A binder for this site must cover exposed aromatic and aliphatic side chains on neighbouring helices while accommodating the charged groups around them. The target is GbsR, a MarR-family DNA-binding transcriptional regulator from Streptosporangiales, and the binder is a 94-residue helical miniprotein. Every structure and binding effect here is computed, not measured.

Target sequence: MTEQERLLEWVERVAMYLARDGVPPIAGRVLGWLMVCDPPEQSAGQISAAIGASRASLTSNLRLLSGMGFLTWRTRPGERTVYYRMADDAWAVVVRRQVAGITSFLDITQEGLDLVGPDDGRAARIRQAHATFEWMAKIFDHAPPPSA

Starting binder: SAEAFFENFSDDEAVEKVLDLDLDDEEIQEKLRAFFRRLASEKGPAAEKAREGLRRLFQLLYRRIREAPGDPEEGFRLYQKFRRLMRLMMEAFQ

Structure prediction before any mutation:
Amino acid sequence: MTEQERLLEWVERVAMYLARDGVPPIAGRVLGWLMVCDPPEQSAGQISAAIGASRASLTSNLRLLSGMGFLTWRTRPGERTVYYRMADDAWAVVVRRQVAGITSFLDITQEGLDLVGPDDGRAARIRQAHATFEWMAKIFDHAPPPSA
Amino acid sequence: SAEAFFENFSDDEAVEKVLDLDLDDEEIQEKLRAFFRRLASEKGPAAEKAREGLRRLFQLLYRRIREAPGDPEEGFRLYQKFRRLMRLMMEAFQ
């Protein structure tokens, strides 16, 4: 098995892992590839050729990943081609987003409990979610902020 | 016990011990879920000390993820450990 074939198998394992968290499979393959590609900056054409995805499907996934902060991109002077790379802090960004989601959802579930009232049968489902996120917030409310 | 596991970590050793855990092992997962379920509700200075140890573990893991920008594979490996521990904490309520 070639090094390229081993790298692409690893990329697929990354994508399968990230799919558990709701990351689209093509987006996961892009992230996995950008972790190991050489050179570390890649055009959409280079990514398309490497992971076997159409240029059309890549456009939306590259936009998604860039907007979430996982990728950066640039053009070079006199060139139209856009080059993408893994953001230097991509995994830290992912962690910060997950931690921020905990505290945000805690607030949302508290609002839900206030709306339905304590004796409503629907409160049990909301209370279950609230208790889970209350526990998580006990541990994560001290996570480092993105800027300090 | 699971409490002793987290209480016995020094700051310098905590991440290395997490990296050595096989978090895909069902016995380890069951012990951690039981520990987290107890830690979520128990009061008292021993439980609070264990919660502080867990907070510190996640802070150290996050710091190492931040400090590995030239090594995205190591960043992903640390993220996997961070995420697996988070998932086991959530599963304590299931």
């Amino acid at each position: 098995m070639t090094e390229q074939e081993r790298l692409l198998e690893w990329v697929e394992r990354v994508a399968m892992y990230l799919a558990r968290d709701g990351v689209p499979p093509i987006a996961g393959r892009v992230l996995g590839w950008l972790m190991v590609c050489d050179p570390p900056e890649q055009s959409a054409g280079q990514i398309s050729a490497a992971i076997g995805a159409s240029r059309a499907s890549l456009t939306s996934n590259l936009r998604l990943l860039s907007g979430m902060g996982f990728l950066t991109w640039r053009t070079r002077p006199g060139e139209r081609t856009v080059y993408y790379r893994m953001a230097d802090d991509a995994w830290a960004v992912v962690v910060r987003r997950q931690v921020a989601g905990i505290t945000s959802f805690l607030d949302i579930t508290q609002e839900g409990l206030d709306l339905v009232g304590p004796d409503d049968g629907r409160a049990a489902r909301i209370r279950q979610a609230h208790a889970t996120f209350e526990w998580m917030a006990k541990i994560f409310d001290h996570a480092p902020p993105p800027s300090a | 016990s699971a409490e002793a596991f987290f209480e016995n970590f020094s700051d310098d050793e905590a991440v290395e011990k997490v990296l050595d855990l096989d978090l895909d092992d069902e016995e380890i997962q069951e012990k951690l879920r039981a520990f987290f379920r107890r830690l979520a509700s128990e009061k008292g200075p021993a439980a609070e000390k264990a919660r502080e140890g867990l907070r510190r573990l996640f802070q150290l893991l996050y710091r190492r993820i931040r400090e590995a920008p030239g090594d995205p594979e190591e960043g992903f490996r640390l993220y996997q450990k961070f995420r697996r521990l988070m998932r086991l904490m959530m599963e304590a309520f299931q």

Each trial makes replacements in the baseline, the best binder so far.

Trial 1 makes L54E and E73A, and the variant loses to the baseline on predicted affinity. In binder helix 4, Glu54 still meets target Ile139, but puts a carboxylate against hydrocarbon. In helix 5, Ala73 is too short to reach target Trp10 and Val36 as glutamate does. Either change could be responsible.

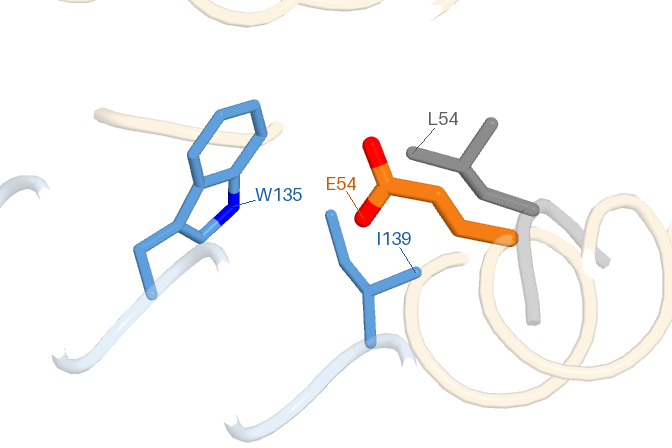
L54E beside target Trp135 and Ile139, with the old side chain gray, the new one orange and target residues blue. These views use one predicted model apiece and draw its polar contacts as dashes; some don't hold up in repeat predictions, and the text doesn't count them.

Trial 2 introduces R51Y and Y62H, and the binder's hold is predicted to loosen. In helix 4, Tyr51 keeps target Ile139 and adds Lys138 and a hydrogen bond to Trp135. His62, however, retains only target Val95, giving up tyrosine's packing against Ala92, Arg96 and Pro144 and its hydrogen bond to Arg96. The smaller ring is the likelier liability.

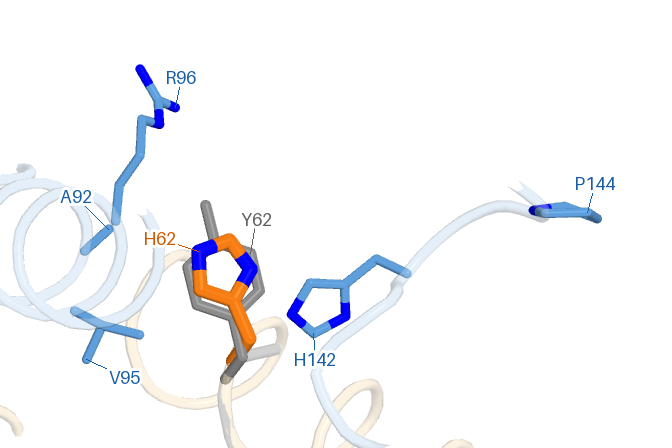
Y62H with target Ala92, Val95, Arg96, His142 and Pro144.

Trial 3 pairs F82R with R83E in helix 5: a predicted setback. Both new side chains hydrogen-bond to target Gln98. But Arg82 loses phenylalanine's contact with target Phe140, and Glu83 turns a salt bridge with target Asp21 into a meeting of like charges. The new bonds apparently cannot compensate.

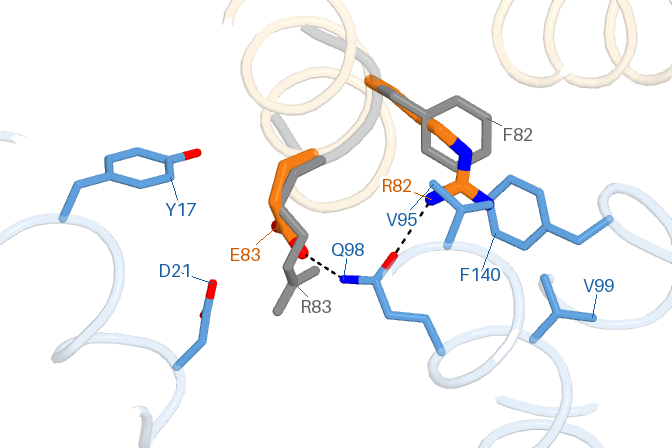
F82R and R83E with target Asp21, Val95, Gln98 and Phe140.

In trial 4, bearing I65L and R83I, the binder is predicted to bind with about unchanged strength. Leu65, in helix 4, keeps target Trp91 and Ala92 and adds Val95. Ile83 trades the salt bridge to target Asp21 for contact with Gln98. The bridge thus seems dispensable, at least alongside Leu65. Neither replacement is kept.

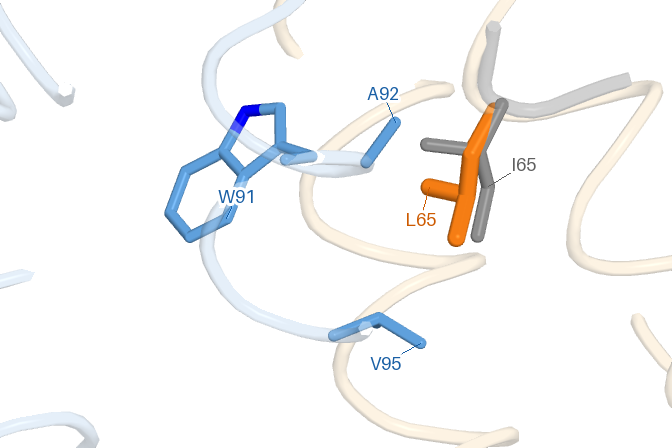
I65L with target Trp91, Ala92 and Val95.

With L54I and G75Q in trial 5, predicted binding goes down. Ile54 preserves the contact with target Ile139, and Gln75, in helix 5, rests against target Trp91, which glycine only grazes. Binder Met89 loses target Phe140, but the contacts offer no clear explanation.

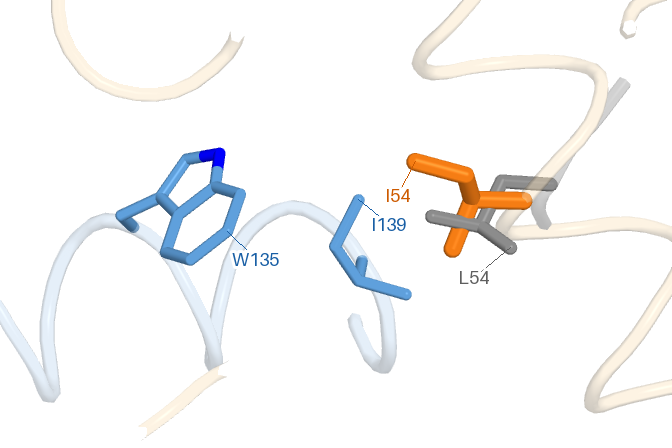
L54I with target Trp135 and Ile139.

For trial 6, R55E with M89K, the model says the interface weakens greatly. Glu55, in helix 4, forms a salt bridge with target Lys138, but loses arginine's hydrogen bond to that residue's backbone and its packing on Ile139 and His142. Met89, in helix 5, lies among target Trp135, Met136, Ile139 and Phe140, whereas Lys89 keeps only Trp135. Binder residues 36, 39 and 40 also lose that tryptophan, suggesting that this whole end of the interface shifts.

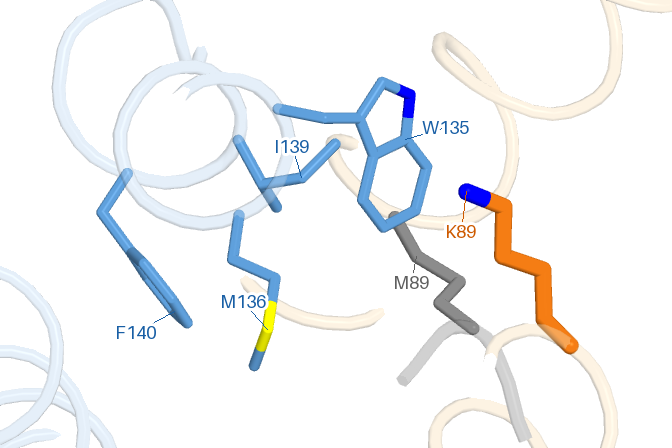
M89K with target Trp135, Met136, Ile139 and Phe140.

Trial 7 makes G75Y and M89L, and the variant loses heavily on predicted affinity. No reliable bound arrangement emerges, so new contacts cannot be read. Tyrosine may crowd target Trp91, or branched leucine may fit the hydrophobic cluster less well than flexible methionine. Both replacements tried at 89 accompany large losses, though neither is tested alone.

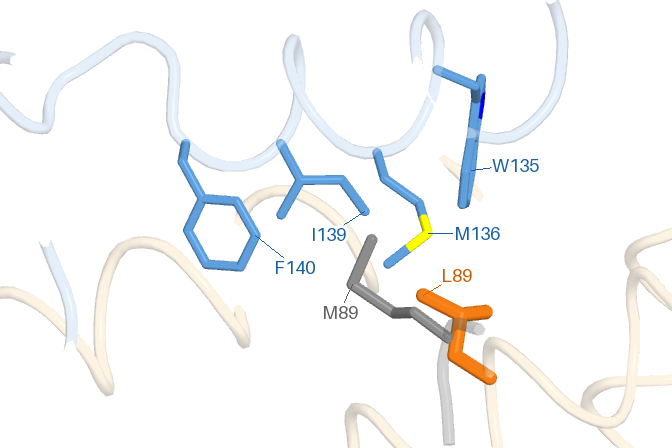
M89L with target Trp135, Met136, Ile139 and Phe140.

Given Y79K and Q80N in trial 8, the binder's hold is expected to loosen sharply. Again the model cannot place the binder with confidence. In the baseline's helix 5, Tyr79 lies against target Tyr17, Trp91, Val94 and Val95 and hydrogen-bonds to Asp21 and Gln98, while Gln80 touches Tyr17. Losing so well-connected a ring is the more plausible cause.

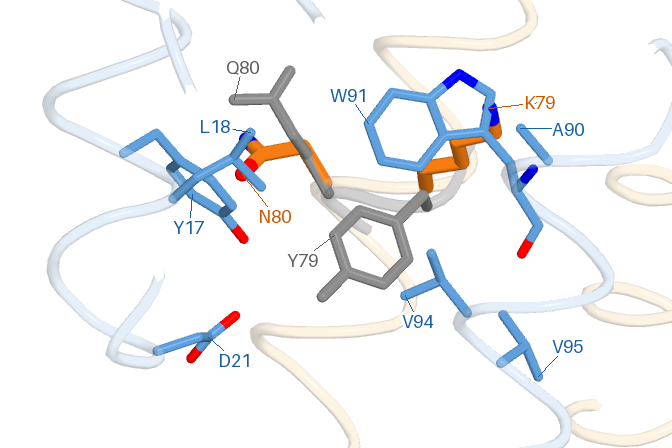
Y79K and Q80N, laid onto the baseline's pose, with target Tyr17, Asp21, Trp91, Val94 and Val95.

Trial 9 combines E73V and M90F: a predicted improvement. Val73 keeps target Trp10 and exchanges Val36 for Met35, removing a charge from nonpolar surroundings while retaining more reach than alanine. Phe90, in helix 5, meets the same target Thr132, Phe133 and Met136 as methionine, perhaps more snugly. Their contributions cannot be separated, and both enter the baseline.

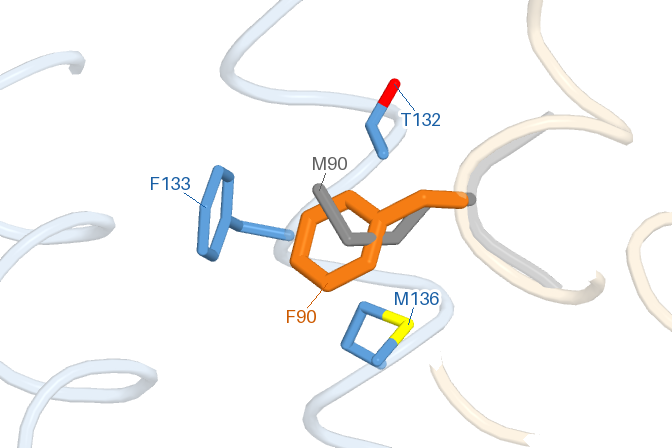
M90F with target Thr132, Phe133 and Met136.

In trial 10, carrying D24E and R51A, the binder has about the same computed affinity. Loop position 24 has no consistent target contact with either acid. Ala51 nearly loses arginine's contact with target Ile139, suggesting that this contact contributes little. The baseline stands.

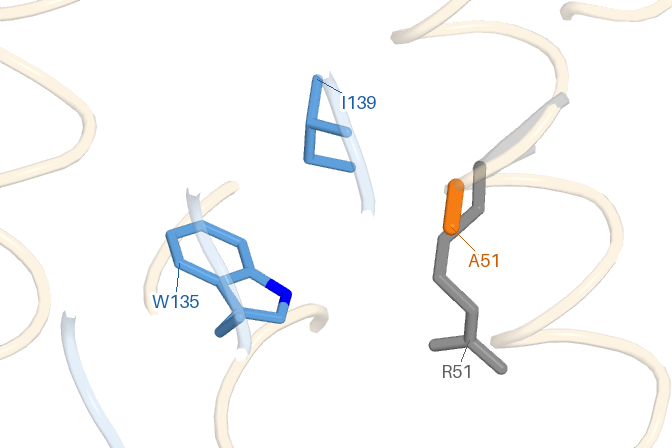
R51A with target Trp135 and Ile139.

Make Y79I and F93S, as trial 11 does, and predicted binding falls. Ile79 still touches target Trp91 and Val94, but loses Val95 and the hydrogen bonds to Asp21 and Gln98. At the end of helix 5, Ser93 keeps target Thr132 but not phenylalanine's Ala131 and Trp135. Both replacements shrink the packing surface, which probably explains the loss.

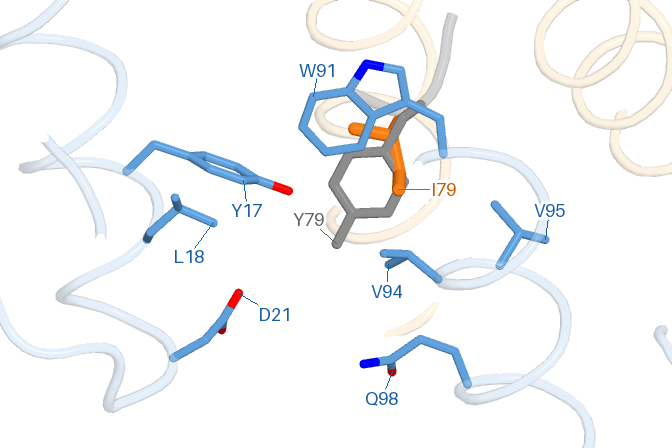
Y79I with target Asp21, Trp91, Val94, Val95 and Gln98.

For trial 12, L39R with P72W, the model leaves interface strength roughly intact. Arg39, in helix 3, only brushes target Trp135, on which leucine rests. Trp72, at the start of helix 5, keeps proline's links to target Met35 and Trp91, reaches Pro40 and Arg85, and hydrogen-bonds to the Ala87 backbone. Gain and loss may cancel, or both may be minor. Neither replacement is kept.

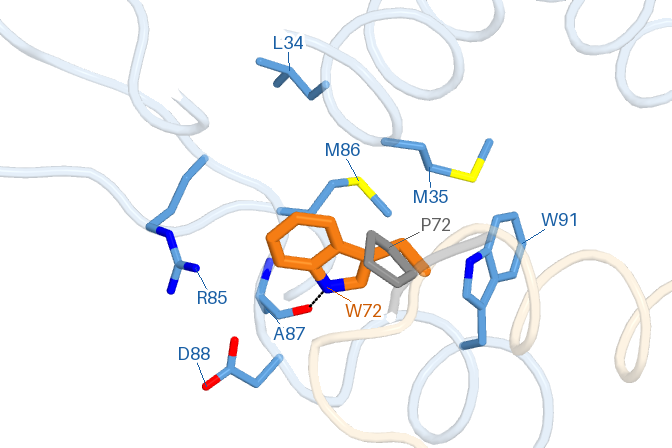
P72W with target Met35, Arg85, Met86, Ala87 and Trp91.

Trial 13 makes R55I and F58I in helix 4, and the variant falls far behind on predicted affinity. Both positions lose target Ile139, and Ile55 cannot hydrogen-bond to the Lys138 backbone. Binder Tyr62 also parts from target Ala92 and Arg96. The shorter, β-branched side chains may seat the whole helix poorly.

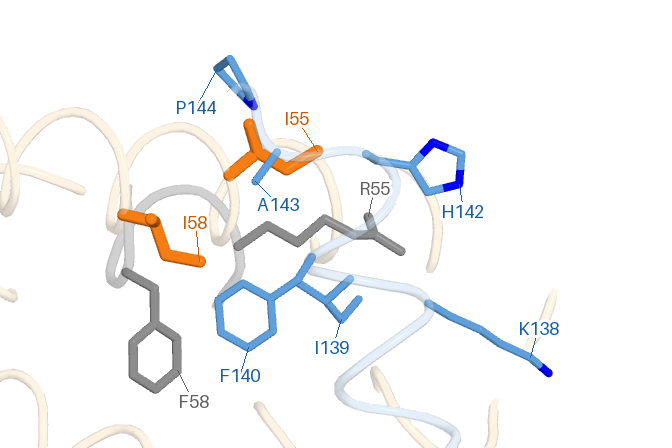
R55I and F58I with target Lys138, Ile139, Phe140 and His142.

With P69R and F93M in trial 14, the binder's hold is predicted to tighten. In the loop between helices 4 and 5, Pro69 has no stable contact in this baseline. Arg69 lies against target Asp88 and Asp89, where positive charge should be welcome, and binder Gly70 gains a backbone-to-backbone hydrogen bond with Asp88. Met93, unlike serine, preserves packing on target Ala131, Thr132 and Trp135, and its backbone bonds to Gln128. Either could supply the gain, and both join the baseline.

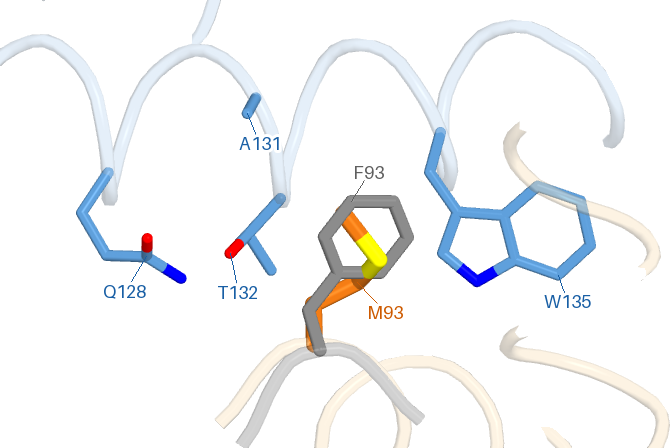
F93M with target Gln128, Ala131, Thr132 and Trp135.

Trial 15 pairs R51Q with M86F: a roughly neutral change in predicted binding. Gln51 keeps target Ile139 and removes a positive charge near Lys138. Phe86, in helix 5, adds target Ile102 to methionine's Met136 and Phe140. Binder Ala40 and Met89 lose backbone hydrogen bonds, possibly offsetting any benefit. The baseline stays.

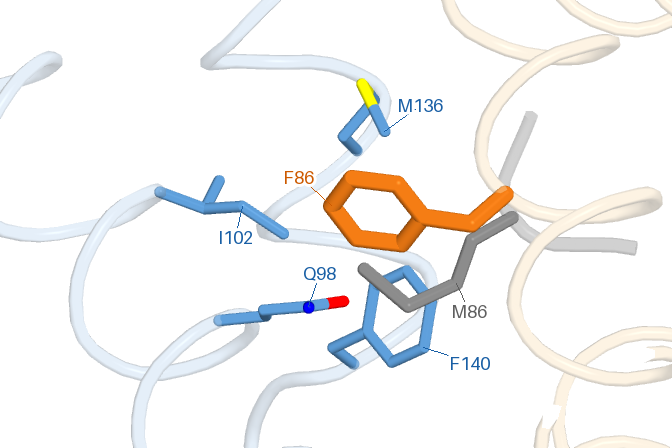
M86F with target Gln98, Ile102, Met136 and Phe140.

In trial 16, bearing I65A and R84K, the binder is predicted to bind less strongly. Ala65 keeps target Ala92 but no longer reaches Trp91, as both isoleucine and leucine do. Lys84, in helix 5, gains contact with target Tyr17, while binder Arg83 loses packing on Asp21. The lost bulk at 65 is the likelier cause.

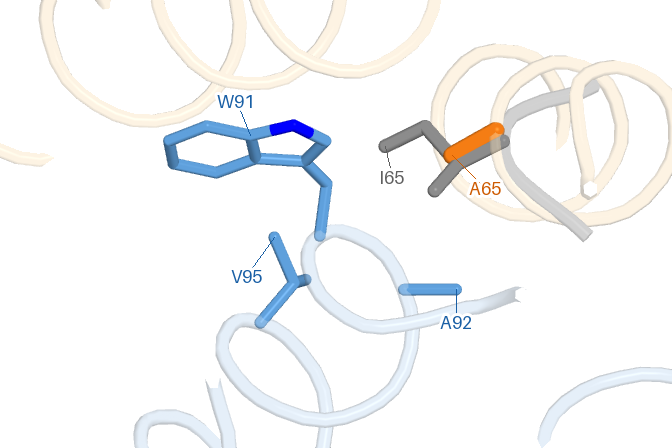
I65A with target Trp91, Ala92 and Val95.

The best design comes from trial 14 and carries P69R, E73V, M90F and F93M. It is predicted to bind better than the start, through a confidently modelled interface.

Final binder: SAEAFFENFSDDEAVEKVLDLDLDDEEIQEKLRAFFRRLASEKGPAAEKAREGLRRLFQLLYRRIREARGDPVEGFRLYQKFRRLMRLMFEAMQ

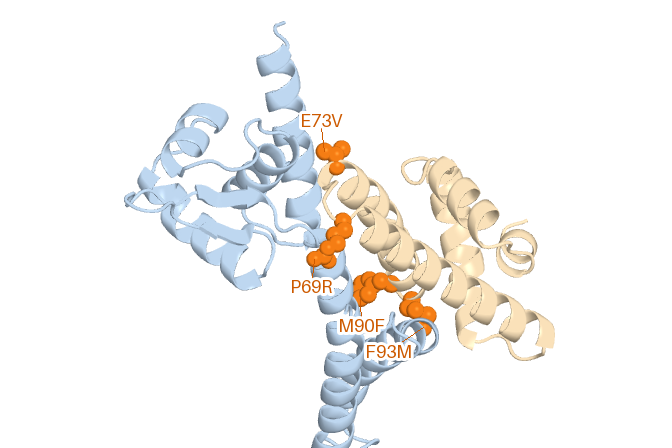
The final complex, with the target pale blue, the binder pale orange and side chains that differ from the start as orange spheres.

The predictions favor a binder that covers two hydrophobic patches, although paired replacements make each position's role an inference. Around target Trp135, Met136, Ile139 and Phe140, they favor binder Leu54, Phe58, Phe82 and Met89, with Arg55 bonding to the target backbone and the sizeable nonpolar Phe90 and Met93 extending the cover. Around target Trp91 and Val95, they favor tyrosines at binder 62 and 79, which both pack and hydrogen-bond, and isoleucine or leucine at 65. At the edges, the preferred design sets Val73 against target Trp10 and Arg69 beside Asp88 and Asp89, while binder position 51 accepts alanine or glutamine.

The predictions argue against placing charge at binder 54, 82 or 89, putting an acid opposite target Asp21, shrinking the main packing residues and enlarging Gly75. Even hydrophobic exchanges at 54, 58 and 89 accompany predicted losses, so shape appears to matter alongside polarity.